The target is sporulation protein YabP from Bacillota.

Target sequence: MVEQGKGKRQELHLFQRKLLEISGVQNVESFDSEEFLLQTELGHLTIRGQNLHIKNLNLEQGLVSIEGLVNSLSYLEPGSHSSNKGFLGKLFR

Starting antibody Fv, with its heavy chain (HC) and light chain (LC) each numbered sequentially: VH: EVQLVQSGAEVKKPGSSVKVSCKASGGSFSDAIISWVRQAPGQGLEWMGGIIPTFGEKNYAQKFQGRVTITADESTSTAYMELSSLRSEDTAVYYCARWSYKGISVIIWGQGTLVTVSS VL: NFMLTQPHSVSESPGKTVTISCTRSSGSIGSRRVYWYQQRPGSAPTTVIYRDTERPSGVPDRFSGSIDSSSNSASLTISGLKTEDEADYYCQSNGRNMFHQVFGGGTKLTVL

Here is the predicted structure of the unmutated complex.
């Protein structure tokens, strides 16, 4: 079943809050050490944490691995949160 | 500390191709995101595309889709940008720029490569 | 996507302060990090501000960056102007993905 390993199906696997493996990712819209914003078929996904960085990336297969201390994962409702969830807004709220 | 050194200026005829190199020295290439940005005479900066050499992930500006090819060789810490079907409008200085996908990074720019397209 | 609009030119006397604006046309300025580049004539750009407000090592503290949500803009402020600051200045944010750079049109700073 090679097709299932190439993943438009979305799964999130978080190991010890330090390694996050995500399938079904269409796009990495933005990232830095404190926040990732991912576009997925199931909505935009915000990942917040400390010392975050890309460990592995294969967007053809929809795969992203993020290393660092993960604090939260949130799906964004369409349109209502994107402008208020920018890097600066999130750091001081 | 990290420096990007680009290949020398080139004069090309319309319809030909050019391949510009961008070599990193004095630092790690293994965490790099390489961007290619051009600047026509008297104009601003225009993004062409980028690559993450370690993962081979790349993306192109729609304007250049089909004419630009961006590649990299991690073992030599060198990125390449090839632009085909050259026109006079492609006369510009071509820059590579480096980010890091590990942590916070300052963007470092290469010295630029002048490509002149003329008959 | 969006555009970043800068004034075409600004000028000010040595020792004074200048502010260069960078206004985002759609979406929040705070949704992406803002970078500022200095480009002297005949030279490559160099980074003077990254991640909205951070200065690279070697950039004087008279260079500062800020974000203003109410005007949907970023600003580069240069105090204690020196003649060596005469250059073109560009703001930049990422656009539709982590690779896509959107540049402002550039601002020519003249130090009189």
């Amino acid at each position: 079943m090679v097709e299932q390993g190439k993943g438009k199906r979305q799964e999130l696997h978080l190991f010890q809050r330090k390694l996050l493996e995500i399938s079904g990712v269409q796009n990495v819209e933005s990232f830095d050490s404190e926040e990732f914003l991912l576009q997925t078929e199931l909505g935009h996904l915000t990942i917040r944490g400390q010392n975050l960085h890309i460990k592995n990336l294969n967007l053809e297969q929809g795969l992203v691995s993020i290393e660092g201390l993960v604090n939260s994962l949130s799906y964004l409702e369409p349109g209502s949160h994107s402008s208020n969830k920018g890097f600066l807004g999130k750091l001081f709220r | 500390e990290v420096q990007l050194v680009q290949s020398g200026a080139e004069v090309k005829k319309p319809g030909s191709s050019v391949k510009v190199s961008c070599k990193a020295s004095g630092g790690s290439f293994s965490d790099a995101i390489i961007s290619w940005v051009r600047q026509a005479p008297g104009q601003g900066l225009e993004w062409m595309g980028g690559i993450i050499p370690t993962f081979g992930e790349k993306n192109y500006a729609q304007k250049f889709q089909g004419r630009v090819t961006i590649t990299a060789d991690e073992s030599t810490s060198t990125a390449y940008m090839e632009l085909s079907s050259l026109r006079s409008e492609d006369t510009a200085v071509y820059y590579c720029a480096r980010w890091s996908y590990k942590g916070i990074s300052v963007i470092i720019w290469g010295q630029g490569t002048l490509v002149t397209v003329s008959s | 996507n969006f555009m970043l609009t800068q004034p075409h030119s600004v000028s000010e006397s040595p020792g004074k302060t200048v502010t260069i604006s960078c206004t985002r046309s759609s979406g929040s300025i705070g949704s992406r990090r803002v970078y500022w580049y200095q480009q002297r004539p005949g030279s490559a750009p160099t980074t003077v501000i990254y991640r909205d407000t951070e200065r690279p090592s070697g950039v004087p503290d008279r260079f500062s960056g800020s974000i203003d949500s109410s005007s949907n803009s970023a600003s580069l402020t240069i105090s204690g102007l020196k003649t060596e600051d005469e250059a073109d200045y560009y703001c930049q944010s990422n656009g539709r993905n982590m690779f896509h750079q959107v540049f402002g049109g550039g601002t020519k700073l003249t130090v009189l």

All structures and binding outcomes here come from computed models of the complex, not from measurement.

The first step is HC Ile104Ala, at a CDR-H3 residue that only grazes target Ser33. With alanine in place, the binder is predicted to bind about as well as before. The same faint contact remains, suggesting that the larger side chain adds little. The starting design remains the baseline.

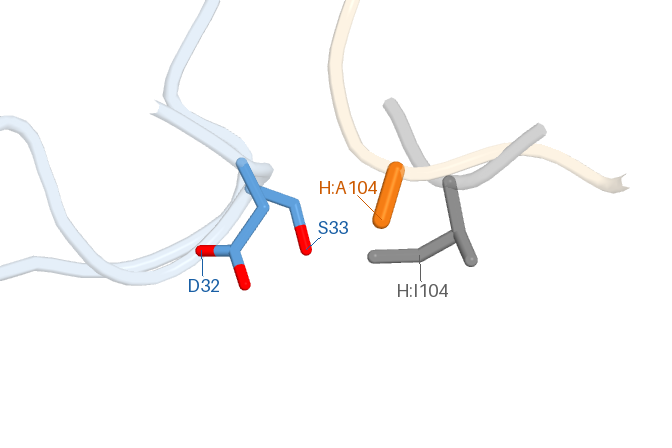
HC Ile104Ala is shown near target Asp32 and Ser33, with the old side chain gray, the new one orange and target residues blue. Only one of the repeated predictions is pictured each time, with dashes for its possible hydrogen bonds; the text follows the consensus of the predictions, so the two can differ.

The next step combines HC Phe55Tyr, LC Asp52Asn and LC Met98Phe. HC Phe55, in CDR-H2, lies against target residues Ile54 to Leu57, while LC Asp52 has no lasting contact. LC Met98, in CDR-L3, pairs its backbone with target Val28 and nestles against Val28, Phe31 and Ile54. The predicted verdict is unfavorable. The tyrosine trades packing against target Lys55 for a hydrogen bond to its backbone. The new phenylalanine adds a backbone bond to target Glu29 but loses Ile54.

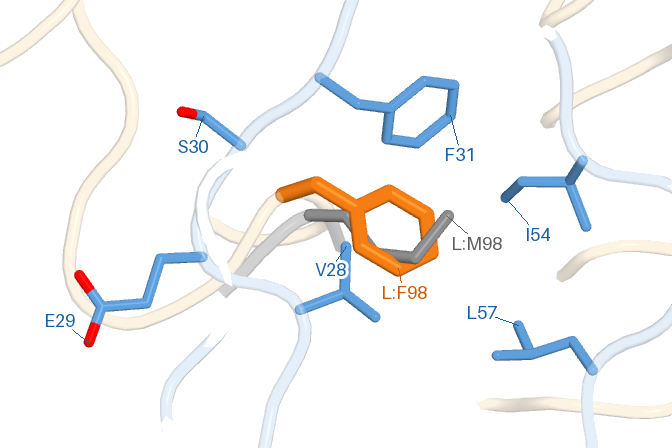
LC Met98Phe is shown with target Val28, Glu29, Phe31 and Ile54.

HC Phe55Tyr and LC Met98Phe then replace the same two packing residues with LC Asp52 left alone. Were the binder to take on this pair, the expected result would again be weaker binding, so the loss does not require LC Asp52Asn. LC Phe98 reaches target Leu57 instead of Ile54, and HC Tyr101 loses its backbone bond to target Ile54. Flexible methionine may fit this patch better than a rigid ring, though neither substitution is tested alone.

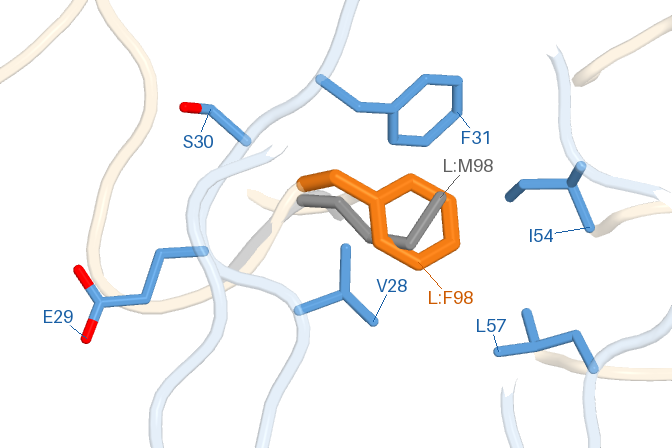
LC Met98Phe is shown with target Val28, Phe31, Ile54 and Leu57.

HC Ile34Val, HC Tyr101Asn and LC Arg96Gly come together. HC Ile34 has no steady contact, HC Tyr101 rests on target Phe31 and Ile54 and pairs with the latter's backbone, and the LC Arg96 backbone bonds to target Asn27. With these in place, the binder is predicted to bind better, and all three enter the baseline. HC Asn101 gives up the ring's packing but hydrogen-bonds to the target Ile54 backbone, which may suit a small amide. LC Gly96 keeps its bond, which needs no side chain.

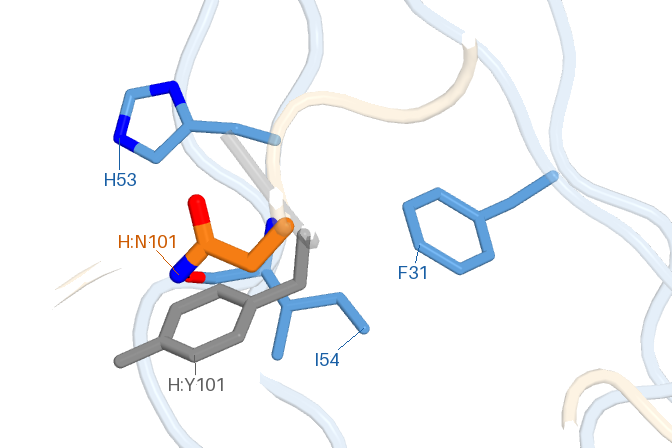
HC Tyr101Asn is shown with target Phe31, His53 and Ile54.

The following step makes HC Ile33Val, HC Asn101Phe and LC Asn97Arg. HC Ile33, in CDR-H1, presses on target Phe31, HC Asn101 bonds to target Ile54, and LC Asn97 skims target Asn27 to Glu29. The computed verdict is unfavorable. The ring restores packing against target Phe31 and Ile54 but lacks the hydrogen bond, and the shorter valine scarcely reaches Phe31. LC Met98 also loses target Phe31 and its backbone bonds to Val28 and Glu29, which probably outweighs packing gained elsewhere.

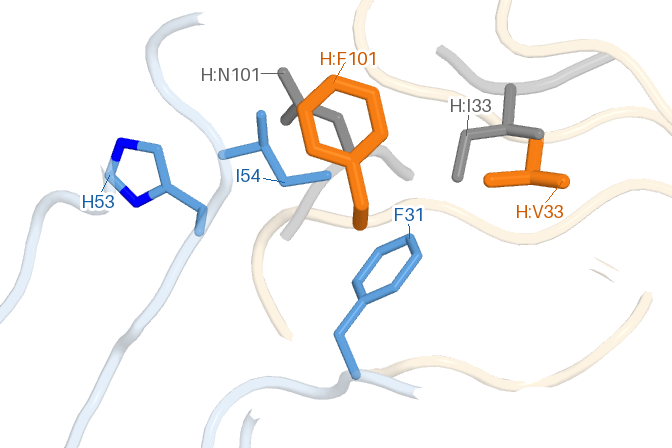
HC Asn101Phe and HC Ile33Val are shown with target Phe31, His53 and Ile54.

Next come LC Arg33Ser, LC Arg51Gly and LC Asn97Leu. The arginines, in CDR-L1 and CDR-L2, each form salt bridges with target Asp32 and Glu34, while the asparagine touches the target only lightly. Adopting the set would bring a large predicted loss of binding. The model finds no reliable pose, so new contacts cannot be read, but removing two positive charges from an acidic patch is the likeliest cause.

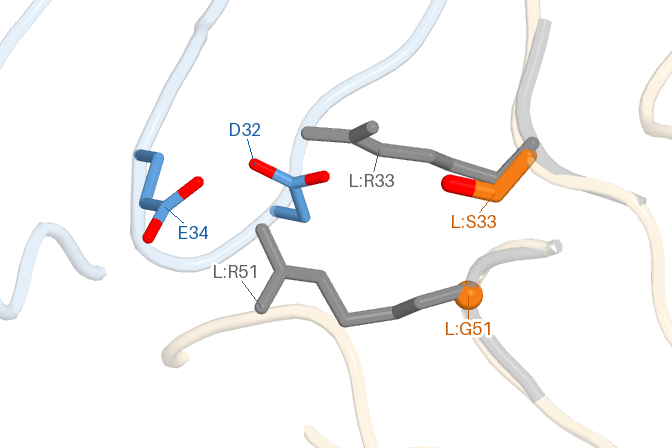
LC Arg33Ser and LC Arg51Gly are laid onto the earlier pose beside target Asp32 and Glu34.

LC Arg32Ile replaces a CDR-L1 residue that forms a salt bridge with target Glu29. With isoleucine there, modelled binding is worse. The new side chain finds no steady partner and the pose shifts, gaining contacts at target Asp32 and His53 but losing hydrogen bonds to Ile54 and Leu59. The charge pair seems to help hold the binder in register.

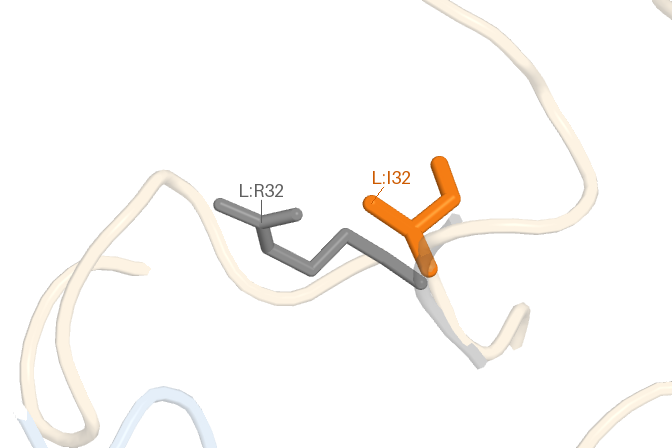
LC Arg32Ile is shown with the old binder laid onto the new pose and no target residue close enough to draw.

HC Lys102Val and LC Ser31Trp change a lysine lying against target His53 and a serine with no stable contact. For this pair, the prediction is unfavorable. The tryptophan reaches target His44 and Gly79, but the valine holds nothing, and in the shifted pose HC Phe55 and HC Glu57 let go of target Leu57. The bond to target Leu59 goes too, so the new contacts appear to come at the expense of CDR-H2.

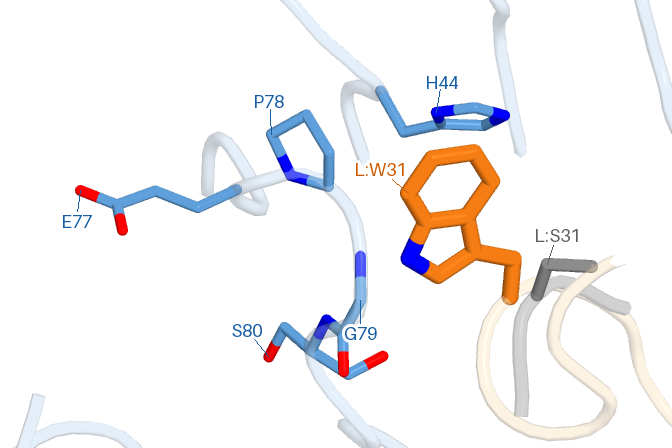
LC Ser31Trp is shown near target His44 and Gly79, with the old binder laid onto the new pose.

HC Trp99Arg alters a CDR-H3 residue that makes no lasting contact. Were the binder to take it on, the expected result would be improved binding, and it joins the baseline. The pose shifts, and the arginine both lies against target Phe31 and hydrogen-bonds to its backbone. A long, flexible chain tipped with donors plausibly reaches a carbonyl that the rigid indole cannot.

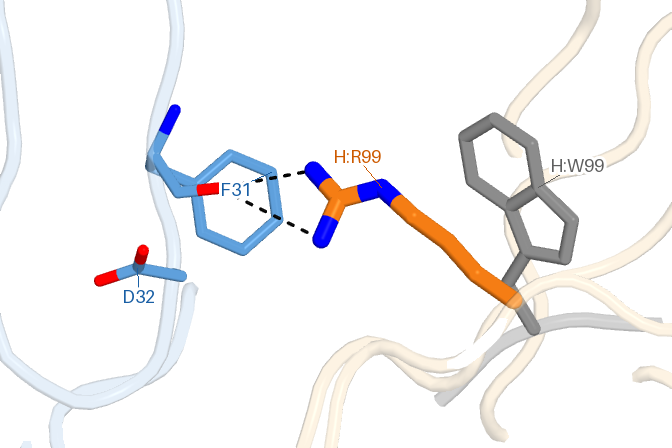
HC Trp99Arg is shown with target Phe31 and Asp32.

HC Gly103Leu and LC Asn97Pro affect residues that brush target Ser33 and the Asn27 to Glu29 stretch, respectively. With both in place, the binder is predicted to bind far worse. The leucine finds no partner, the pose moves, and the lost contacts include the backbone bond between LC Met98 and target Val28. Proline may distort that pairing, although CDR-H3 may also need the flexibility of glycine.

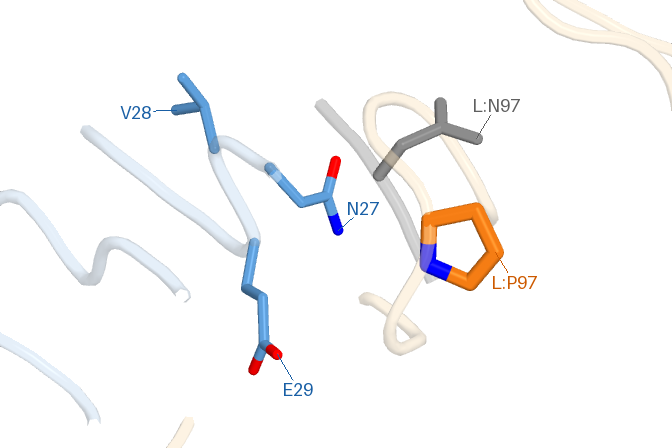
LC Asn97Pro is shown with target Asn27, Val28 and Glu29.

HC Phe29Ile and LC Gln101Met lie in CDR-H1 and CDR-L3, where neither old residue steadily touches the target. The computed verdict is favorable, and both pass into the baseline. The new residues make no steady contact either, and HC Asn101 loses packing it had acquired against target Phe31. The contacts do not explain this gain.

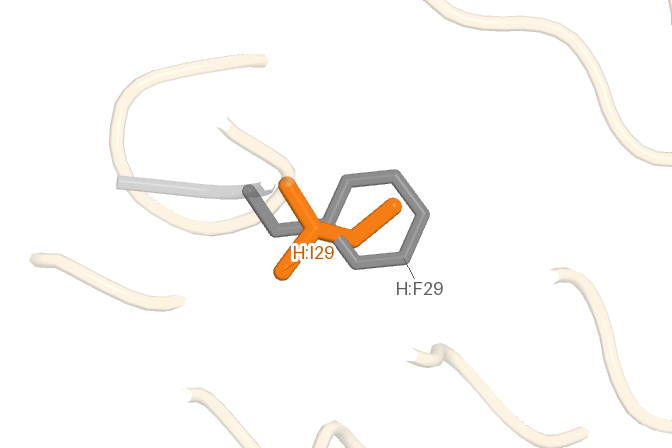
HC Phe29Ile is shown with the old binder laid onto the new pose and no target residue near enough to draw.

LC Asn97Tyr changes only the residue that skims target Asn27 to Glu29. Taking it on would weaken predicted binding. Tyrosine makes the same glancing contacts, which leaves the cause unclear. Asparagine may support the shape of the loop, an idea consistent with the losses that accompany arginine, leucine and proline here.

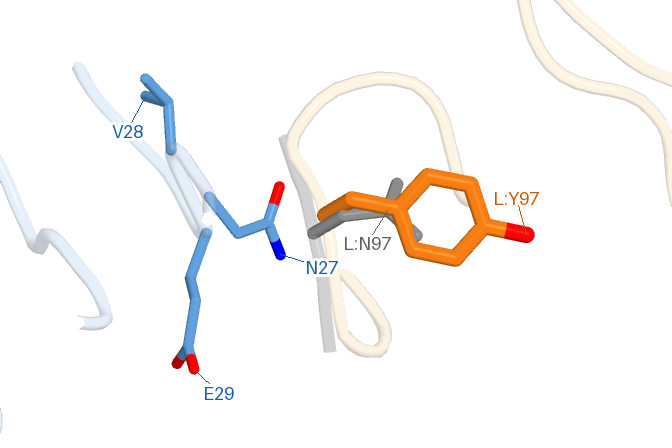
LC Asn97Tyr is shown with target Asn27, Val28 and Glu29.

Another step joins HC Gly103His, LC Ser31Gly and LC Asn94Asp. The first two old residues graze target Ser33 and Leu37, respectively, while LC Asn94 sits against target Ser30. So changed, the binder is expected to bind worse. All three new residues make only marginal contact, and LC Arg32 leaves target Glu29 for Asp32 and Glu34. A new carboxylate near target Glu29 may upset the local charge pairing.

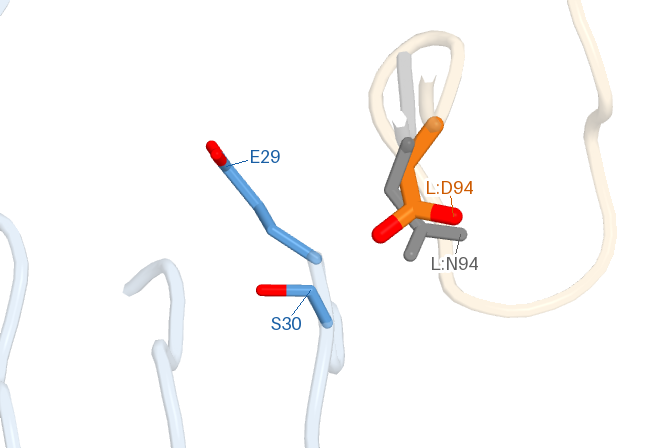
LC Asn94Asp is shown with target Glu29 and Ser30.

HC Ile52Asn, LC Arg33Lys and LC Gly96Asn follow. HC Ile52 lightly touches target Ile54 and Leu57, LC Arg33 pairs with target Asp32, and the LC Gly96 backbone bonds to target Asn27. The modelled verdict is strongly unfavorable. LC Asn96 keeps that bond, but the lysine pairs with target Glu35 instead, HC Asn52 has no steady contact, and both HC Asn101 and LC Met98 lose target Ile54. The redirected charge and the added polarity beside a hydrophobic patch may both contribute.

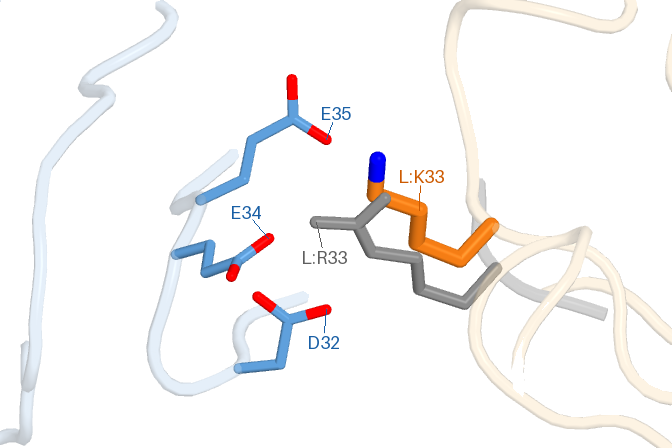
LC Arg33Lys is shown with target Asp32, Glu34 and Glu35.

HC Ile52Leu alone changes that same residue at the edge of target Ile54 and Leu57. Were the binder to adopt it, predicted binding would hardly change, and the baseline stands. Leucine keeps both light contacts, although LC Met98 loses target Ile54. Either aliphatic shape seems acceptable here.

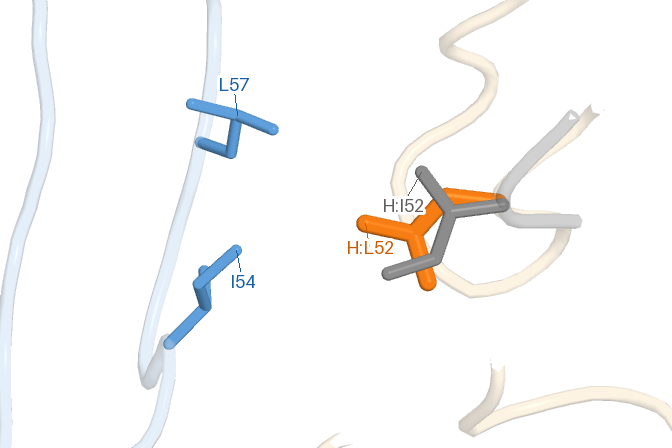
HC Ile52Leu is shown with target Ile54 and Leu57.

The best design carries HC Phe29Ile, Ile34Val, Trp99Arg and Tyr101Asn, with LC Arg96Gly and Gln101Met. Its interface is confidently modelled, and it is predicted to bind far better than the starting design.

Final sequence: VH: EVQLVQSGAEVKKPGSSVKVSCKASGGSISDAIVSWVRQAPGQGLEWMGGIIPTFGEKNYAQKFQGRVTITADESTSTAYMELSSLRSEDTAVYYCARRSNKGISVIIWGQGTLVTVSS VL: NFMLTQPHSVSESPGKTVTISCTRSSGSIGSRRVYWYQQRPGSAPTTVIYRDTERPSGVPDRFSGSIDSSSNSASLTISGLKTEDEADYYCQSNGGNMFHMVFGGGTKLTVL

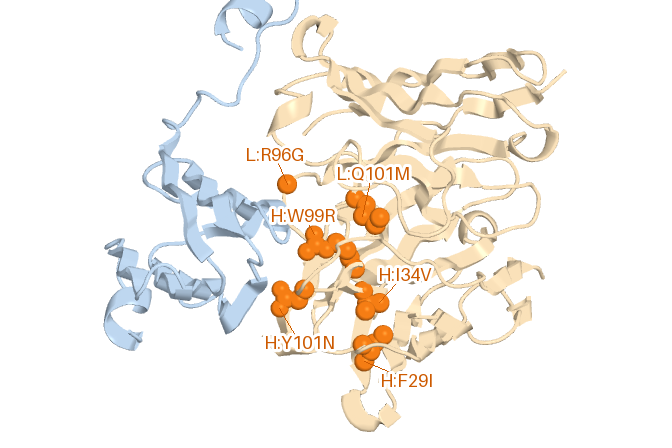
The whole final complex is shown with the target pale blue, the binder pale orange and side chains that differ from the start as orange spheres.

Against YabP, the predictions favor a binder that covers hydrophobic side chains while hydrogen-bonding to the neighboring backbone. Nonpolar HC Ile33, HC Phe55 and LC Met98 together cover target Val28, Phe31, Ile54 and Leu57, with HC Lys102 against target His53. Polar HC Arg99, Asn101 and Glu57 bond to the target backbone at Phe31, Ile54 and Leu59, respectively. The CDR-L3 backbone bonds along target Asn27 to Glu29, with glycine sufficient at LC 96 and asparagine preferred at LC 97. The target's acidic residues favor arginines: LC Arg32 for target Glu29, LC Arg33 for Asp32, and LC Arg51 for Asp32 and Glu34.

The predictions discourage replacing those arginines or LC Asn97, and trading established backbone bonds for extra packing. On the weaker evidence of combined substitutions, they also disfavor aromatic rings at HC 101 and LC 98, tyrosine at HC 55, bulk at HC 103, a polar residue at HC 52 and a negative charge at LC 94.